Designing a minibinder for a Pseudomonas PilZ domain protein

The target is a PilZ domain-containing protein from Pseudomonas, and the sequence used here may cover just one domain of it. The binding site combines a stretch of beta sheet with the loops beside it, presenting hydrophobic side chains, charged groups and exposed backbone to a helical minibinder of 67 residues.

Target sequence: MSQTYQGTASVLLASRHLGVEPDECLNENVTVRLSESGTPTIARLEVDQPVQWPGHANHVEVRLPDGSVVKGVIVEINRQAEHAAWLTFSLDD

Starting binder sequence: QKFETIEEMEKFMEKEGKKYYERSENLYYYYEHFVNLRNKGASDKMLREEFEEFYSVYRIFMRLLAQ

Structure prediction before any mutation:
Amino acid sequence: MSQTYQGTASVLLASRHLGVEPDECLNENVTVRLSESGTPTIARLEVDQPVQWPGHANHVEVRLPDGSVVKGVIVEINRQAEHAAWLTFSLDD
Amino acid sequence: QKFETIEEMEKFMEKEGKKYYERSENLYYYYEHFVNLRNKGASDKMLREEFEEFYSVYRIFMRLLAQ
């Protein structure tokens, strides 16, 4: 099943590695496009504005205006463009 | 592919993380963290746990790449 959201969201990017203090960057009011598809379910998050990244980011949480949260382990990161990035992540329960 | 030693795991992570770095830097992060844990004297159990986190991501990445 594929689902797509476009609008504002809170985006938390985190570095969560074994034996190390986690590092988190919370980005409020981010314009995003979030889509889910695949088996197992993979999500793609696109942002069209600069966001703050922790070093070695490996986890993302997207909080939508209705209070729902979509989160998981980052699989791919692409931030080649100065003001745009996308990432894919594997959804948590 | 089977991995029996910490050295084999580390070499695999280094090779694949460097190989795919331009497409996605994320795999290389696991290699760097693995080395940091080893340098801090982490147990073999902890190092194997970090490798398993890498490998779970690696398998998904490889599937997406094949599409």

At the outset, the binder's Arg23, Ser24, Glu25 and Asn26, around the turn between its first two helices, make polar contacts with the target between Ile74 and Arg79. The rest of the second helix meets the target loops carrying His17 and His56, while the third lies against the target's Pro40, Ile42, Val75 and Glu76.

Every structure and binding effect described here is a computational prediction, with no measurement behind it. Each variant is built on the best design so far, called the template, and compared with it. Substitutions are always in the binder.

Variant 1. Put simply, Glu50Arg is predicted to make this binder stick to the target far less tightly. Glu50, on the third helix, only grazes the target's His17 and Leu18, yet with arginine there the binder can no longer be placed reliably on the target. Reversing the charge near this loop may be unfavorable, though such faint contacts do not explain so large an effect. The starting design remains the template.

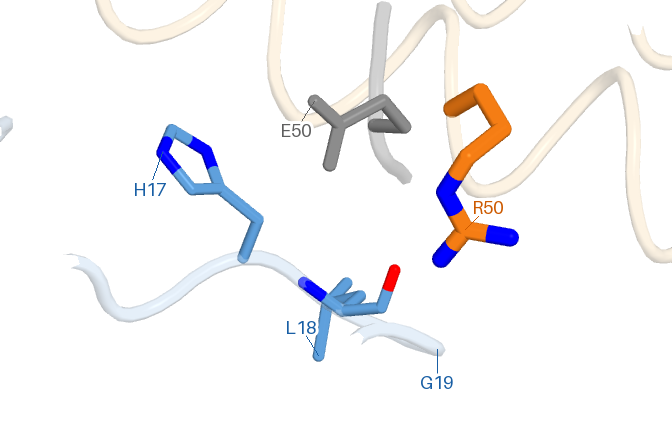
Glu50Arg beside the target's His17, Leu18 and Gly19, with the old side chain in gray, the new one in orange and target residues in blue. Throughout, dashed lines are the polar contacts of just the one model drawn; the text counts only contacts that most of the models share.

Variant 2. Grafting Glu53Met onto the template leaves its predicted grip about the same. Glu53, on the third helix, has no consistent partner, whereas methionine reaches the target's Leu18. The two hydrophobic side chains are a reasonable match, but the added contact brings no clear benefit and the substitution is not kept.

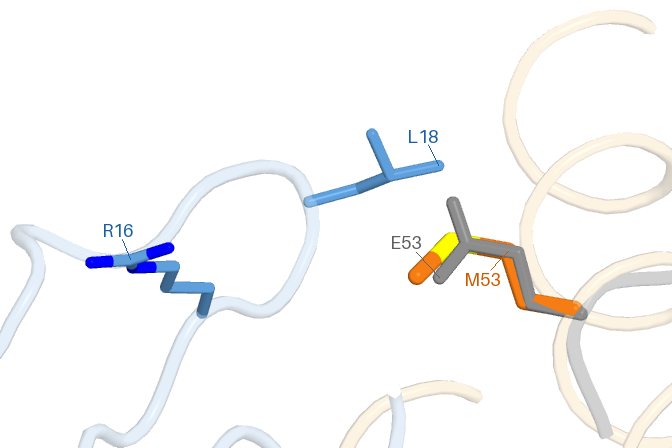
Glu53Met with the target's Arg16 and Leu18.

Variant 3. The thing to know about Arg63Gln is that it leaves the modelled interaction essentially alone. Arg63, late in the third helix, rests against the target's Pro40, which the shorter, uncharged glutamine hardly reaches. This suggests that neither the contact nor the charge contributes much. The template keeps arginine.

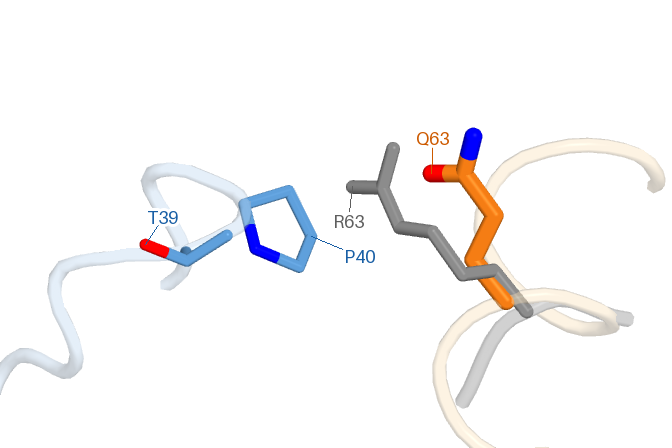
Arg63Gln with the target's Thr39 and Pro40.

Variant 4. His33Asn comes with a predicted affinity gain. On the second helix, His33 lies against the target's His17 and Val20 and hydrogen-bonds to the backbone of Leu18. Asparagine gives up Val20 but preserves the other two interactions. Elsewhere, binder Tyr30 gains a hydrogen bond to target Asn58, and binder Phe61 meets target Val75. A smaller polar side chain may let the helices settle more comfortably while still satisfying the loop's backbone. This variant becomes the template.

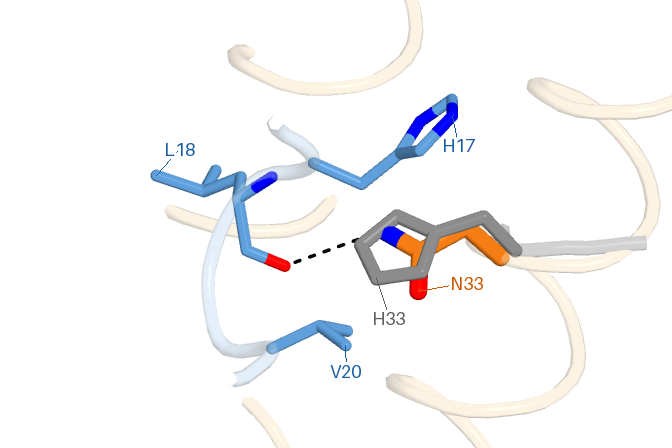
His33Asn with the target's His17, Leu18 and Val20.

Variant 5. In short, Asn26Val is expected to make the binder hold on more tightly. Asn26, early in the second helix, touches the target's Asn58 and hydrogen-bonds to the backbone of Ile74. Valine cannot make that bond, but nestles against Asn58, Ile74 and Ile77. The binder also gains a backbone-to-backbone hydrogen bond between its Arg23 and target Ile77, while its Leu37 and Val57 meet target Leu18 and Val75, respectively. A spot bordered by two isoleucines seems to suit a compact hydrophobic residue better than a polar one. Val26 is carried forward.

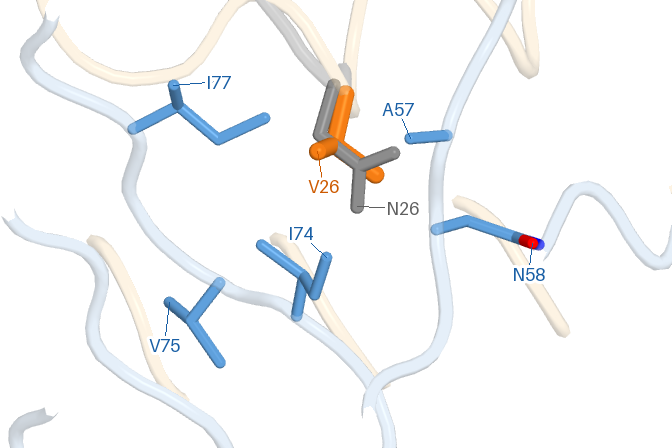
Asn26Val with the target's Ala57, Asn58, Ile74, Val75 and Ile77.

Variant 6. Adding Ser56Lys to the template leaves its computed grip much as it was. Neither serine nor lysine makes a lasting contact with the target from this third-helix position, which probably explains why the extra length and charge are tolerated. Binder Tyr30 picks up some packing against target Asn58, to no evident advantage. Ser56 stays.

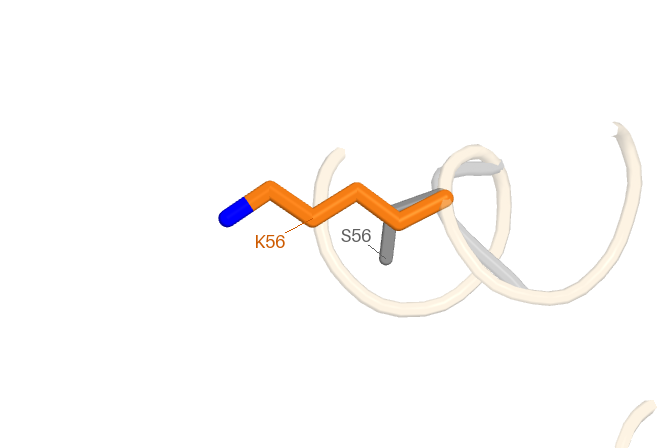
Ser56Lys, with no target residue close enough to be drawn.

Variant 7. The main point about Tyr29Asn is that it weakens the predicted interaction. From the second helix, the tyrosine covers both His56 and Ala57 in a target loop, while asparagine reaches only His56. The binder also loses the backbone bond between its Arg23 and target Ile77, along with contacts from its Val26 to target Asn58 and its Met46 to target Leu18. The broad aromatic ring may therefore help seat the whole binder as well as cover the loop. The template retains Tyr29.

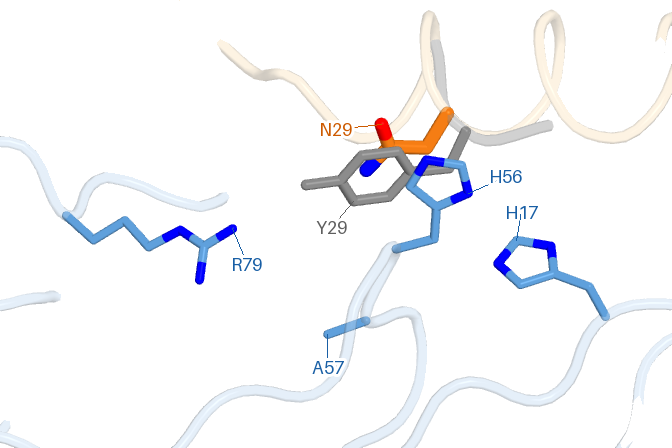
Tyr29Asn with the target's His17, His56, Ala57 and Arg79.

Variant 8. For Ile60Lys, the prediction is little change in affinity. Ile60, on the third helix, sits against the target's Val75. Lysine maintains that contact, presumably through its hydrocarbon stem, and also touches and hydrogen-bonds to target Ser90. Binder Tyr30 again gains packing against target Asn58. The new bond may only offset the cost of confining a flexible, charged side chain, and the substitution is set aside.

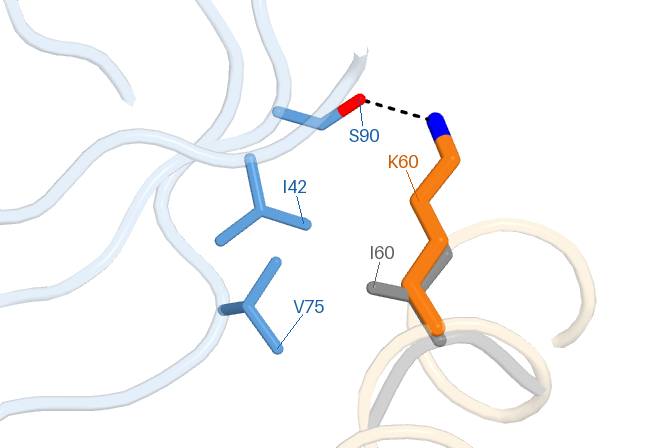
Ile60Lys with the target's Ile42, Val75 and Ser90.

Variant 9. Put simply, Glu22Tyr and Glu25Ala together are predicted to leave the binder sticking about as before. Position 22, on the first helix, only brushes the target's Ile77 with either side chain. At the start of the second helix, Glu25 leans on Ile77 and forms a salt bridge with target Arg79, and alanine loses both interactions. The salt bridge looks dispensable, although the two substitutions could be compensating for each other. Neither is kept.

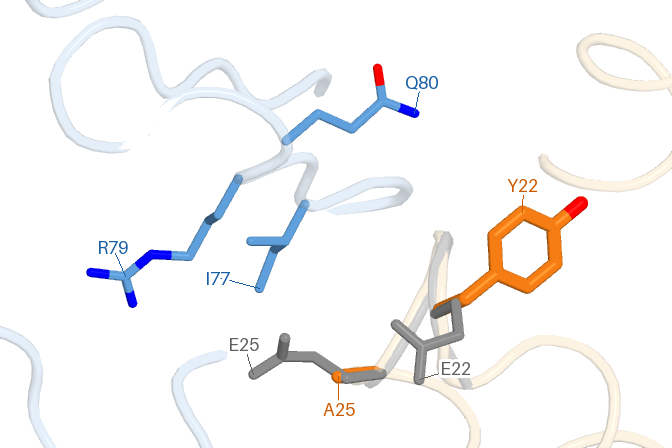
Glu22Tyr and Glu25Ala with the target's Ile77, Arg79 and Gln80.

Variant 10. Grafting Phe61Arg and Arg63Leu onto the template loosens its predicted grip. Both sit on the third helix. Phe61 lies across the target's Val75 and Glu76, and arginine still touches Val75 while forming a salt bridge with Glu76. Leucine at 63 preserves the contact with target Pro40, but the backbone bond between binder Arg23 and target Ile77 disappears. Since position 63 tolerates glutamine, losing the aromatic ring at 61 is the likelier cause, though this pair cannot establish that. Both substitutions are dropped.

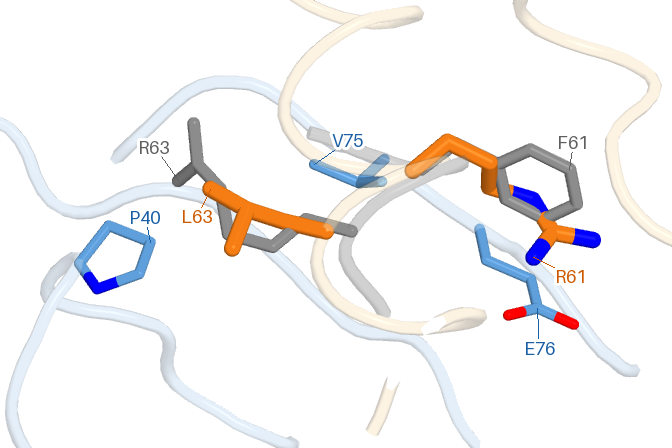
Phe61Arg and Arg63Leu with the target's Pro40, Val75 and Glu76.

Variant 11. The thing to know about Glu25Pro and Glu50Asp is that together they strengthen the modelled interaction. Proline stays against the target's Ile77 while giving up the salt bridge to Arg79. Glu50 rests on target Leu18 in this template, and the shorter aspartate keeps the negative charge but little of the contact. Binder Tyr30 and Glu53 gain packing against target Asn58 and Leu18, respectively, while binder Val26 slips off Ile77. Proline often suits the start of a helix and may steady this turn, but the credit cannot be divided here. Both substitutions enter the template.

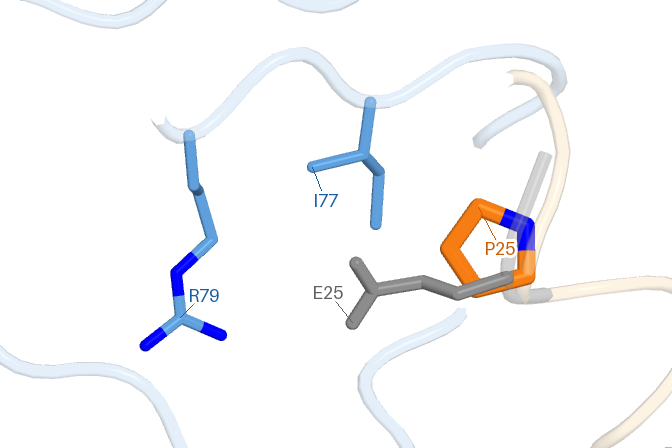
Glu25Pro with the target's Ile77 and Arg79.

Variant 12. Leu64Ala registers as roughly neutral for predicted affinity. Leu64, near the end of the third helix, lies against the target's Glu76, and alanine retains only a glancing contact. Removing most of the side chain at no clear cost suggests that it bears little of the load. The template is unchanged.

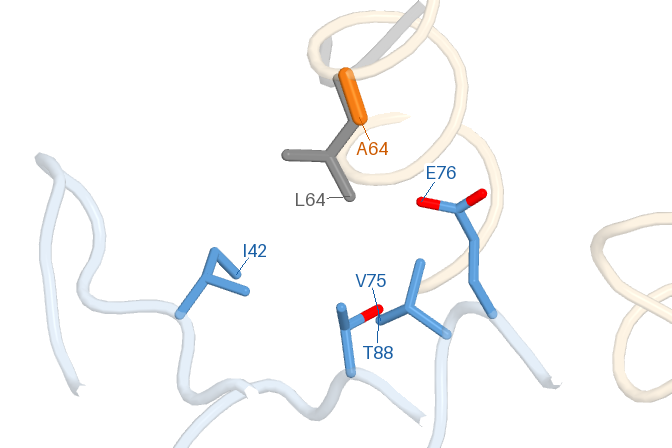
Leu64Ala with the target's Ile42, Val75, Glu76 and Thr88.

Variant 13. In plain terms, Leu64Val is expected to leave the binder holding about as tightly as before. Valine, like alanine, only skims the target's Glu76, and this time binder Val57 also loses its contact with target Val75. Position 64 appears indifferent to size among these nonpolar residues. Leucine stays.

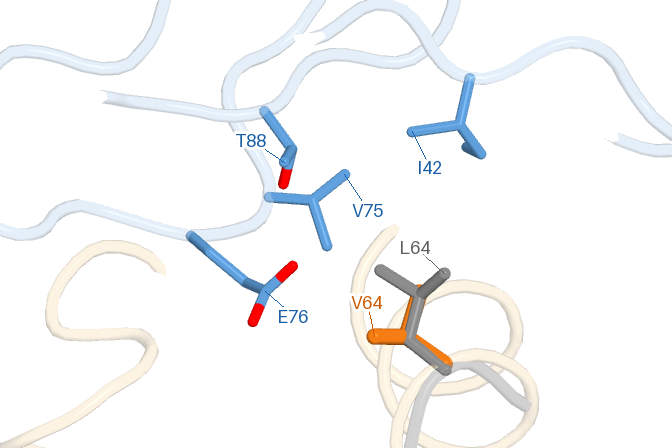
Leu64Val with the target's Ile42, Val75, Glu76 and Thr88.

Variant 14. Placing Ile60Tyr in the template leaves its computed grip essentially unchanged. Ile60 now contacts the target's Ile42 and Val75, and the larger tyrosine keeps both while extending to Pro40 and Ser90. Isoleucine, lysine and tyrosine all cover Val75, which may be most of what this position needs to do. The substitution is not carried forward.

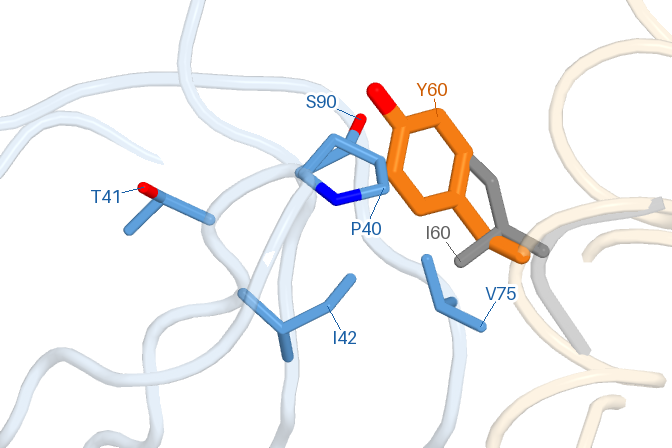
Ile60Tyr with the target's Pro40, Thr41, Ile42, Val75 and Ser90.

Variant 15. The main point about Pro25Leu is that it weakens the predicted interaction. Proline fits against the target's Ile77, whereas leucine, despite its size, makes only marginal contact. Binder Val26 regains its packing with Ile77, but binder Arg23 loses its backbone bond to that residue. This supports the idea that proline helps by shaping the turn, something hydrophobicity alone would not supply. Pro25 remains.

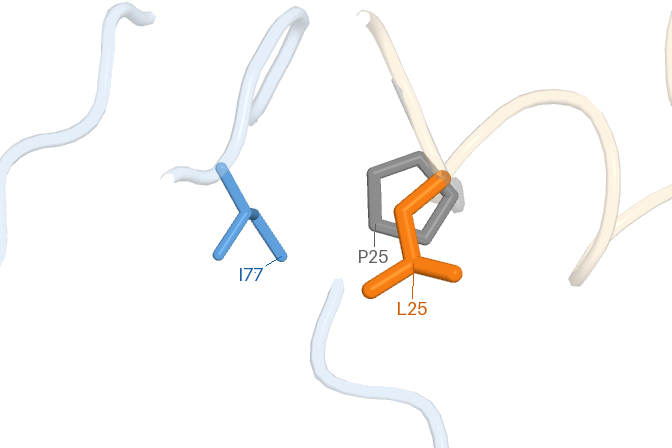
Pro25Leu with the target's Ile77.

Variant 16. For Arg63Ser, the computed affinity hardly moves. Arginine lies against the target's Pro40, while the small serine has no stable contact with the target at all. Together with the glutamine result, this suggests that the Pro40 contact is optional. The template keeps Arg63.

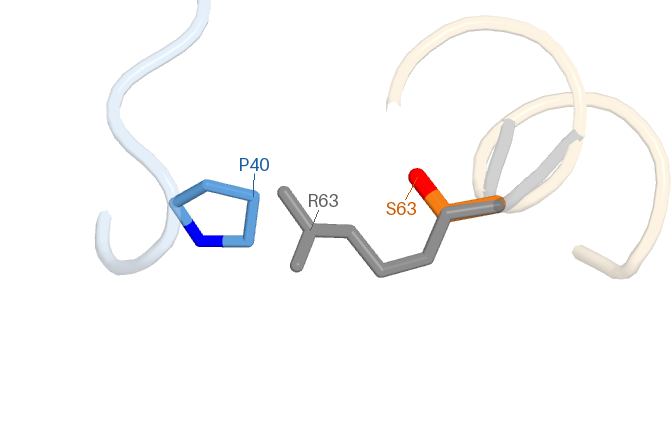
Arg63Ser with the target's Pro40.

Variant 17. Put simply, Met46Leu is predicted to leave the binder sticking much as before. Met46, early in the third helix, only brushes the target's Leu18, and leucine makes fuller contact. As with methionine at binder position 53, extra hydrophobic packing on this loop residue seems to add little. The substitution is not kept.

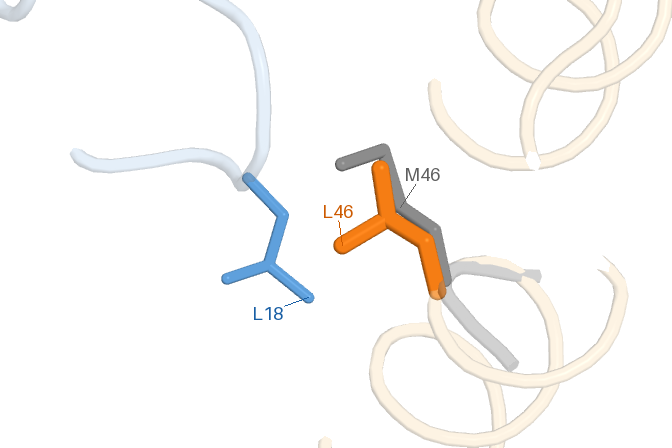
Met46Leu with the target's Leu18.

Variant 18. Grafting Glu53Asp onto the template leaves its modelled grip about the same. Glu53 now rests against the target's Leu18, and aspartate, with the same charge but one less carbon, largely withdraws from it. That contact appears to matter little, and the template stays as it is.

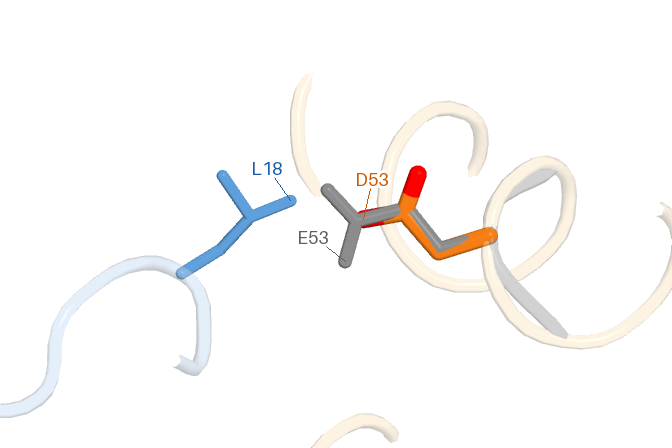
Glu53Asp with the target's Leu18.

The best design overall is variant 11, which carries Glu25Pro, Asn26Val, His33Asn and Glu50Asp. It is predicted to bind far better than the starting design, and its interface is modelled with confidence.

Final binder sequence: QKFETIEEMEKFMEKEGKKYYERSPVLYYYYENFVNLRNKGASDKMLREDFEEFYSVYRIFMRLLAQ

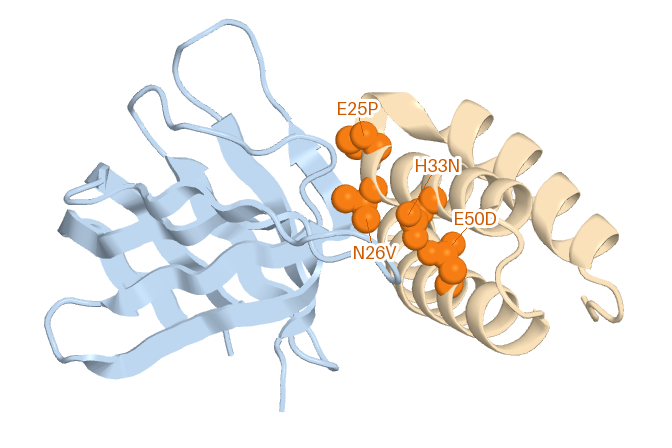
The whole final complex, with the target in pale blue, the binder in pale orange and the side chains that differ from the start as orange spheres.

So what does this target want from a binder? The predictions favor a closely fitted turn against the target strand running from Ile74 to Ile77. On the binder, that means proline at 25 and a compact hydrophobic residue such as valine at 26, with Ser24 bonding to the backbone of target Val75 and Arg23 pairing with target Glu76. The backbone hydrogen bond between binder Arg23 and target Ile77 is a useful sign of that fit, since it disappears in each weaker-predicted variant that can still be placed reliably.

Along the binder's second helix, the predictions favor an aromatic residue at 29 to cover target His56 and Ala57, and a small polar one at 33 to bond with the backbone of target Leu18. Between them, binder Tyr30 engages target Asn58. On the third helix, binder Val57, Ile60 and Phe61 gather around target Val75, and the ring at 61 is probably worth preserving. Binder position 50 accepts either acidic residue.

The changes to avoid, on these predictions, are arginine at binder position 50, asparagine at 29, leucine in place of Pro25, and the pairing of Phe61Arg with Arg63Leu. Binder positions 46, 53, 56, 60, 63 and 64 tolerate the single substitutions tried, but extra contacts there bring no clear gain in predicted affinity. The fit of the turn and second helix appears to matter more.